# A nanobody against a J domain-containing protein

The target was a J domain-containing protein from Gammaproteobacteria, possibly a single domain of it.

Target sequence: MNELKGDLVAAENEINLLNSQLNYKKSTENNNLCDLDILGYEIHPSSHELRKRYKNLASIYHPDKGGSKVMMQRLNDAYEKLRRKVA

Starting nanobody, numbered sequentially along the chain: QVQLVESGGGSVQAGGSLRLSCVASGDTDDIDTMGWFRQAPGKEREGVAALNIFFGSTYYADSVKGRFTVSLDNAKNTVYLQMNSLKPEDTALYYCAAALVLPVSNDFNINWDYWGQGTQVTVSA

None of these binders was made or assayed, and all structures and effects on binding are predictions.

## CDR3 and the target's helices

In the first round, L100D/V104P was predicted to impair binding. In the binder's CDR3, D100 added a salt bridge to the packing that leucine had made with target R83, while P104 touched target M72 and Q73 instead of K69 and Q73. Elsewhere, binder Y59 lost its hydrogen bond to target D64, and binder L102 left target H62. The rigid proline may have reshaped the loop at a cost the new charge pair could not repay.

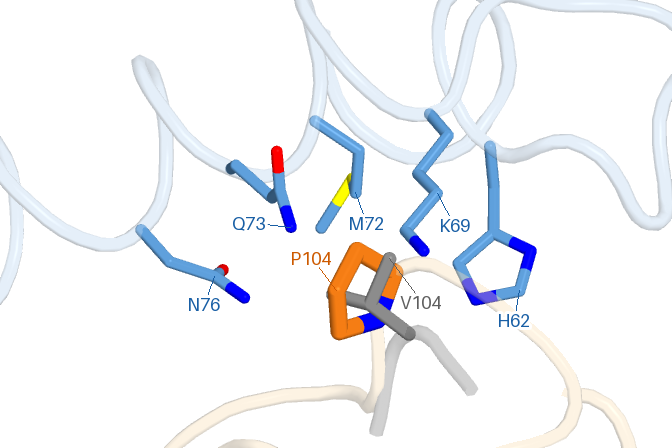
V104P with target H62, K69, M72, Q73 and N76; in the close-ups the old side chain is gray, the new one orange and the target's residues blue. Dashes in these pictures mark polar contacts in a single prediction; some don't hold up in repeat predictions, and the text doesn't count them.

L100G/L102G, also made from the starting sequence, was predicted to be deleterious. Binder L100 had rested on target R83, while L102 had packed against target Y54, H62 and M72 and made backbone hydrogen bonds to Y54 and N76. No reliable bound structure emerged with the glycines, which probably removed hydrophobic surface and loosened the loop.

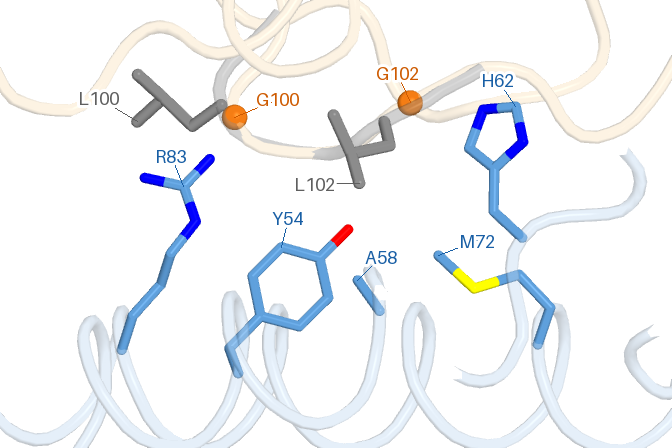
L100G/L102G with target Y54, A58, H62, M72 and R83.

M34L/L100F/D113N was predicted to improve binding and became the parent sequence. Binder F100 kept the contact with target R83, where an aromatic ring can lie against arginine's flat, charged head. D113N removed a negative charge near target E80, which the asparagine just grazed, and binder position 34 had no stable target contact before or after. Either CDR3 mutation could have contributed.

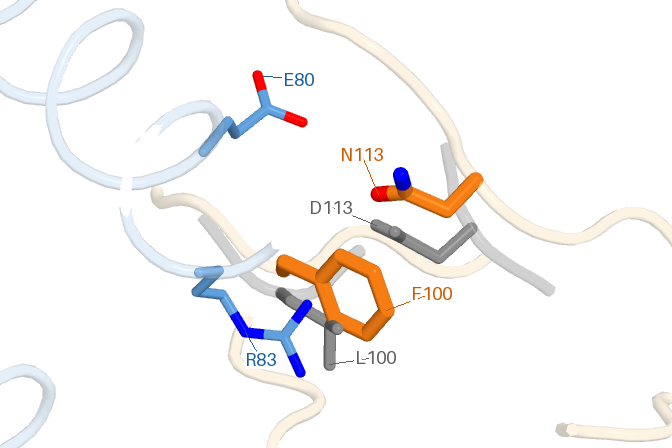
L100F/D113N with target E80 and R83.

The next round, D30Q/F100W/I110T, was predicted to impair binding. In CDR1, binder D30 had formed salt bridges with target R51 and R83, whereas neutral glutamine offered only hydrogen bonds and some packing. Binder W100 extended its contact from target R83 to R84, and T110 lost the isoleucine's faint touch on target N76. The missing salt bridges were a plausible cause.

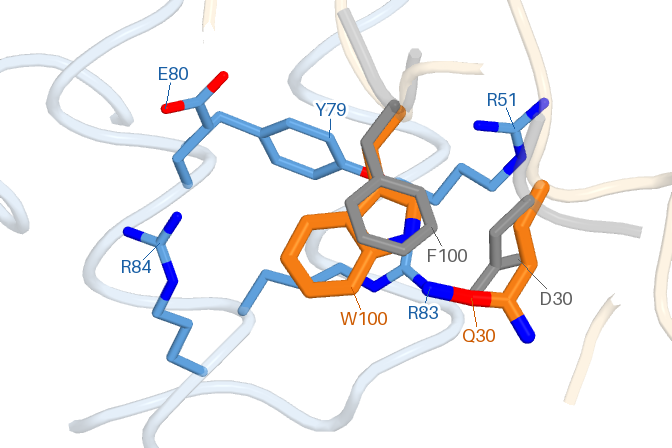
D30Q/F100W with target R51, Y79, E80, R83 and R84.

V101Y/N111K was predicted to be strongly deleterious. Binder V101 had nestled among target Y54, N76, Y79 and E80, and binder N111 had hydrogen-bonded to E80. The mutant could not be placed on the target with confidence. Lysine might have complemented the glutamate, but tyrosine may have been too large for the valine's site.

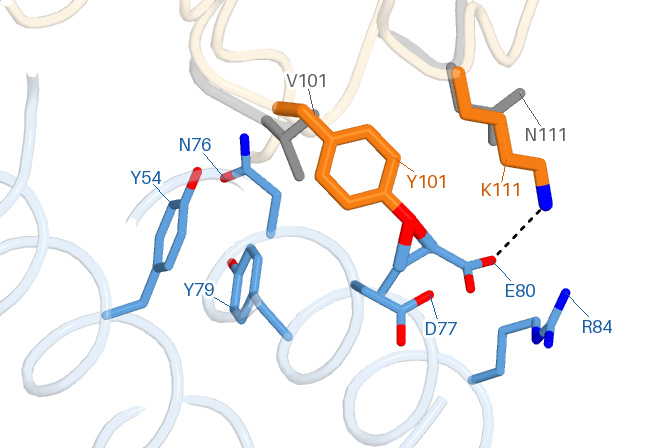
V101Y/N111K with target Y54, N76, D77, Y79, E80 and R84.

## CDR1, CDR2 and the charged side chains

D30T/F54H/Y59K was predicted to impair binding. Binder T30 kept a backbone hydrogen bond to target R51 but lost both of the aspartate's salt bridges. In CDR2, H54 packed on target K55 as phenylalanine had, and K59 replaced tyrosine's hydrogen bond to target D64 with a salt bridge. That gain apparently did not offset the losses at the arginines.

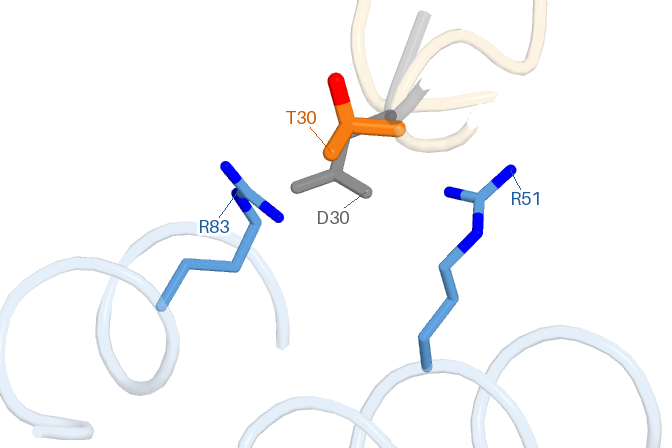
D30T with target R51 and R83.

The single mutation I31V was predicted to be neutral, and the parent sequence was retained. Binder I31 had only brushed target R51, and the shorter valine made no lasting contact, so the extra carbon seemed to contribute little.

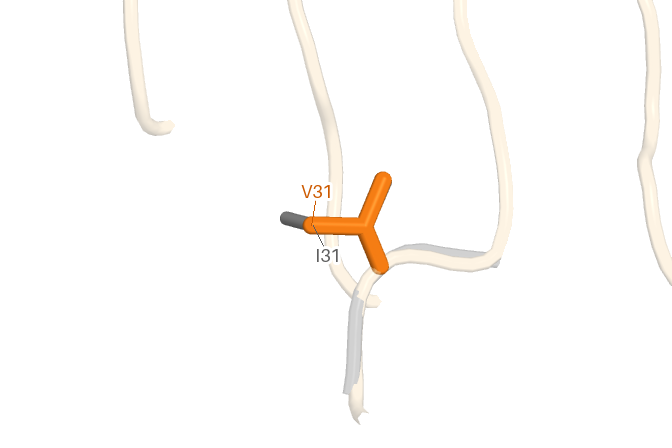
I31V, with no target residue near enough to be drawn.

D29T/F54L was predicted to be beneficial and was carried forward. Binder position 29 still bonded to target R51 through its backbone, which needs no particular side chain. Binder L54 took over the phenylalanine's packing on target K55, whose hydrocarbon stem can accommodate an aliphatic partner. The unchanged contacts did not explain the gain.

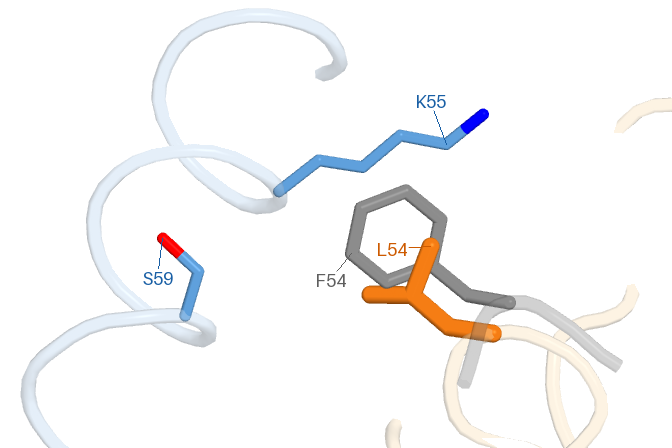
F54L with target K55 and S59.

For L54A/V101F/N111R, the prediction was severely impaired binding, and no dependable complex was obtained. Alanine removed most of the binder side chain that had covered target K55. The other mutations again put a ring in the compact V101 site and a long cation in place of the asparagine that bonded to target E80. Crowding at position 101 was plausible, but it was never separated from the mutation at 111.

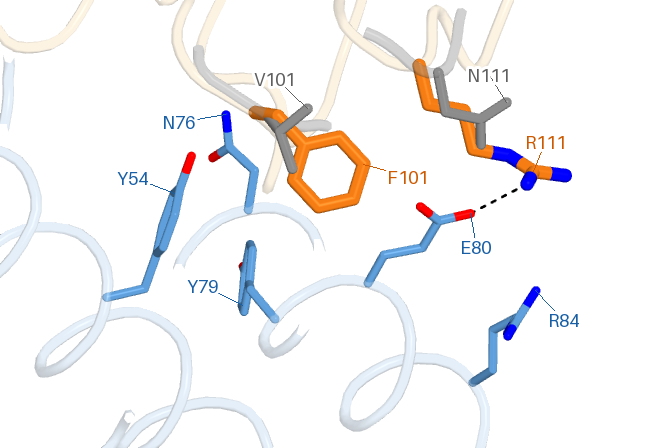
V101F/N111R with target Y54, N76, Y79, E80 and R84.

L54F/N111D was predicted to be deleterious. The restored binder phenylalanine still packed on target K55. At binder position 111, an amide that had hydrogen-bonded to target E80 became a carboxylate close to that same acid. Repulsion was a likely cost, although the reversal at 54 may have added to it.

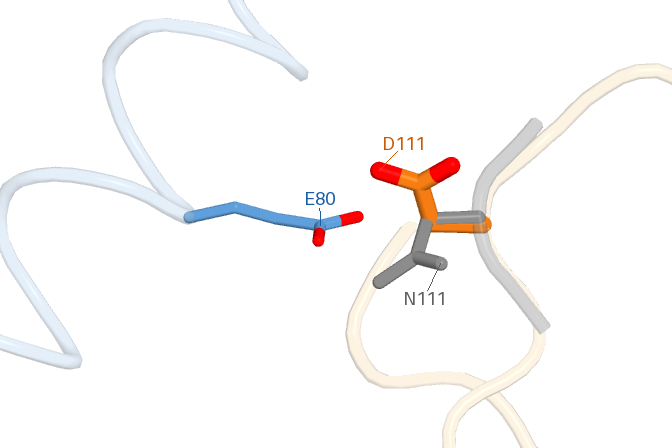
N111D with target E80.

## Around the target's H62 and D64

On its own, N52I was predicted to improve binding, and it entered the parent sequence. Both side chains at this CDR2 position only skimmed target H62 and D64. Some packing was even lost, between binder F55 and target A58, binder L102 and target M72, and binder N111 and target E80. The contacts thus gave no explanation, though a nonpolar side chain may be easier to bury here.

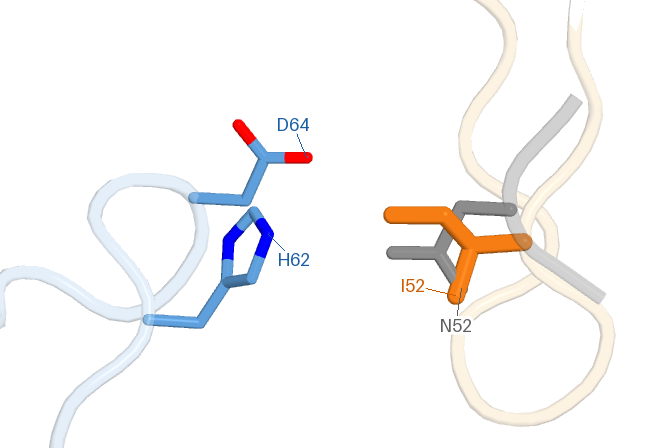
N52I with target H62 and D64.

T29S/I52D/N111P was predicted to impair binding. Binder S29 preserved the backbone bond to target R51, but D52 lost the light contact with target H62 and D64, perhaps repelled by the latter. Binder P111, unable to donate a hydrogen bond, gave up the one to target E80. Either loss could have mattered.

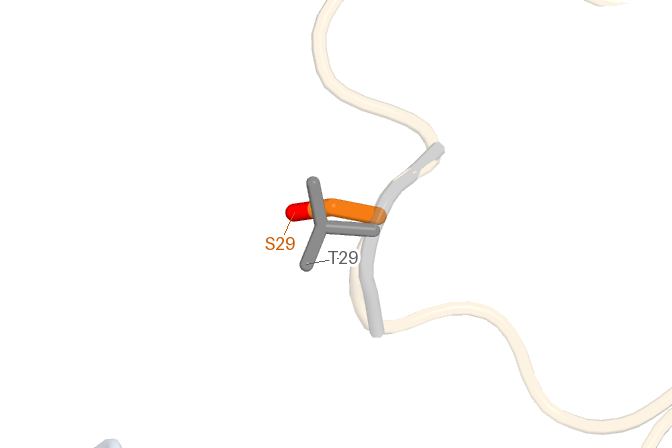
T29S, with no target residue within drawing range.

A neutral effect was predicted for I52Y/Y59S/F100M, which was not kept. Binder Y52 remained at the fringe of target H62 and D64, binder S59 and S57 no longer bonded to D64, and M100 only grazed target Y54, Y79 and R83. Binder F55 regained target A58. These thinner contacts did not account for the outcome, but suggested that the hydrogen bonds to D64 were dispensable in this setting.

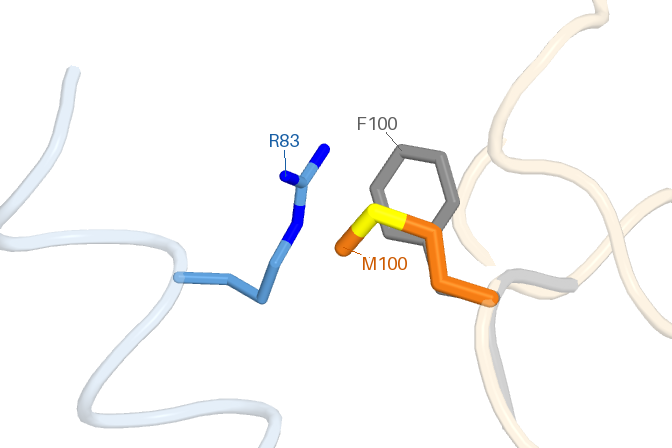
F100M with target R83.

I52L/P103L was predicted to be beneficial and gave a new parent sequence. Binder L52 packed against target H62, which isoleucine had hardly reached, and L103 kept the proline's backbone hydrogen bond to that histidine. Binder F55 and L102 recovered their packing on target A58 and M72, respectively. Leucine's shape at 52 or a freer backbone at 103 may have improved the fit.

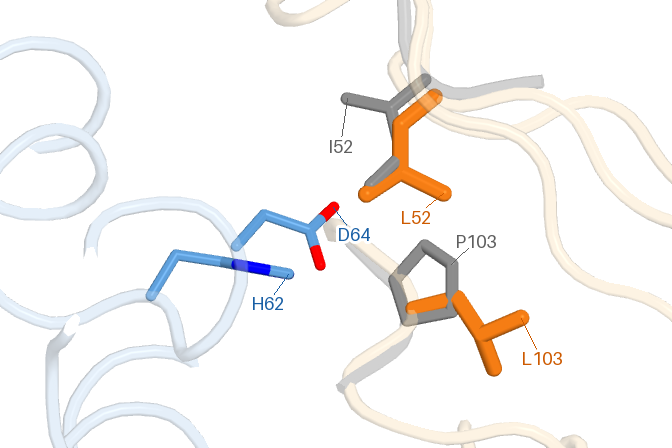
I52L/P103L with target H62 and D64.

## The rim of the interface

D30A/S57R/S105R was predicted to impair binding greatly. Binder A30 had only a backbone bond to target R51 in place of the salt bridges to R51 and R83. Binder R57 exchanged serine's hydrogen bond to target D64 for a salt bridge, but R105 pressed a positive charge against target K69, which serine had scarcely touched. The lost attraction and new repulsion probably outweighed the added pair.

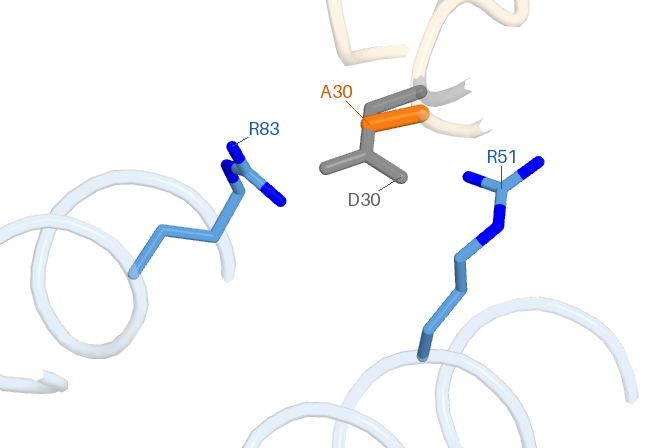
D30A with target R51 and R83.

L54H/Y59H was predicted to leave binding about the same, and the parent sequence stood. Binder H54 still packed on target K55, while H59 kept the hydrogen bond to target D64 without tyrosine's packing. Histidine appeared adequate at both sites, which pointed to D30T or Y59K as the liability in the earlier round containing F54H.

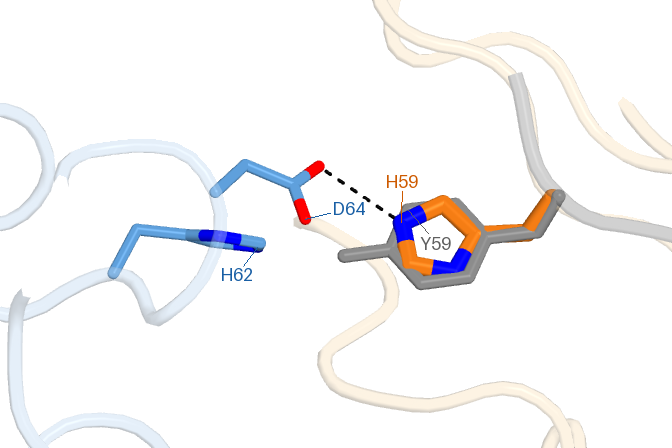
Y59H with target H62 and D64.

F55Y/I110W was predicted to be highly deleterious. Binder Y55 hydrogen-bonded to the backbone of target A58 and S59, where phenylalanine had packed, and W110 turned a marginal contact with target N76 into packing on N76, D77 and E80. In CDR1, however, T29 lost its bond to target R51 and D30 its salt bridge to R83. The added bulk may have shifted the nanobody away from the arginines.

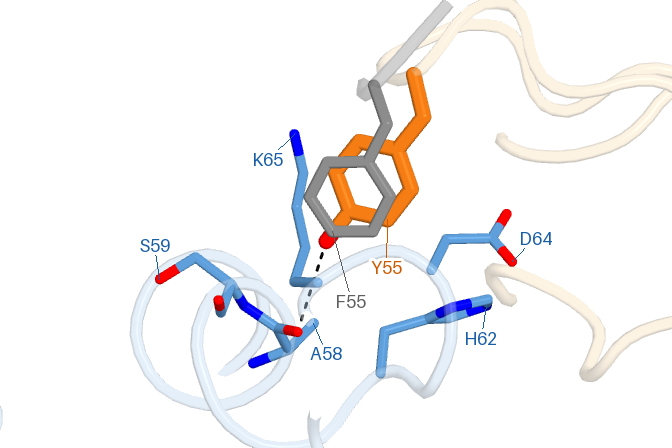
F55Y with target A58, S59, H62, D64 and K65.

V104I was predicted to be neutral and was not adopted. Both binder side chains packed on target P63, K69, M72 and Q73, so the site seemed to tolerate an extra carbon without rewarding it.

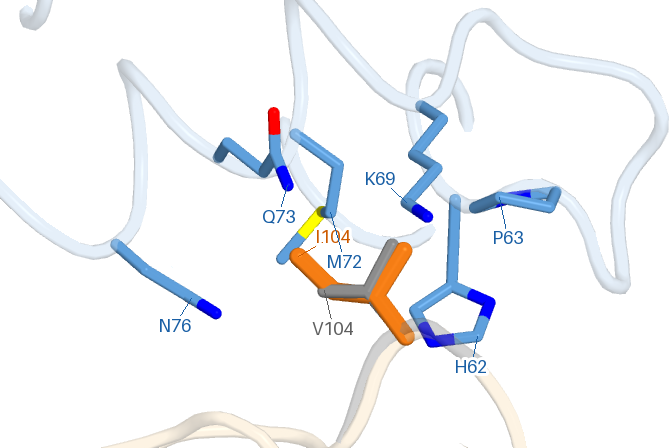
V104I with target H62, P63, K69, M72, Q73 and N76.

## What the target wants from a binder

The best design came from the I52L/P103L round and carried D29T/M34L/N52L/F54L/L100F/P103L/D113N. It was predicted to bind far better than the starting nanobody, with a confidently modelled interface.

Final sequence: QVQLVESGGGSVQAGGSLRLSCVASGDTTDIDTLGWFRQAPGKEREGVAALLILFGSTYYADSVKGRFTVSLDNAKNTVYLQMNSLKPEDTALYYCAAAFVLLVSNDFNINWNYWGQGTQVTVSA

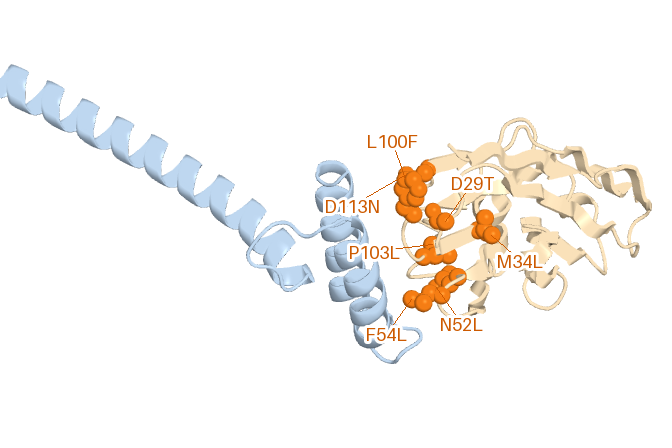
The final complex, with the target pale blue, the binder pale orange and the side chains that differ from the start as orange spheres.

The predictions favored a hydrophobic CDR3. Binder F100 lay on target R83, compact V101 against N76, Y79 and E80, and L102 against Y54, H62 and M72, with backbone hydrogen bonds from positions 102 and 103 securing the loop. Valine or isoleucine suited position 104. In CDR2, the preferred residues were leucine at 52 against target H62, leucine or histidine at 54 against K55, and phenylalanine at 55 across A58, S59, H62 and K65.

Around this core, the predictions favored aspartate at binder position 30, bridging target R51 and R83, and asparagine at 111, bonding to target E80. Every variant that replaced either fared worse, although always alongside other mutations. Binder D32 and D107 also paired with target R51 and K69 but were never varied. The hydrogen bonds to target D64 appeared more negotiable.

The features to avoid, all inferred from combined mutations, were glycines at binder positions 100 and 102, aromatic rings at 101, proline at 104, added bulk at 55 and 110 together, and like charges beside target D64, K69 or E80. In these models, a new salt bridge was never enough to rescue a design that lost contacts elsewhere.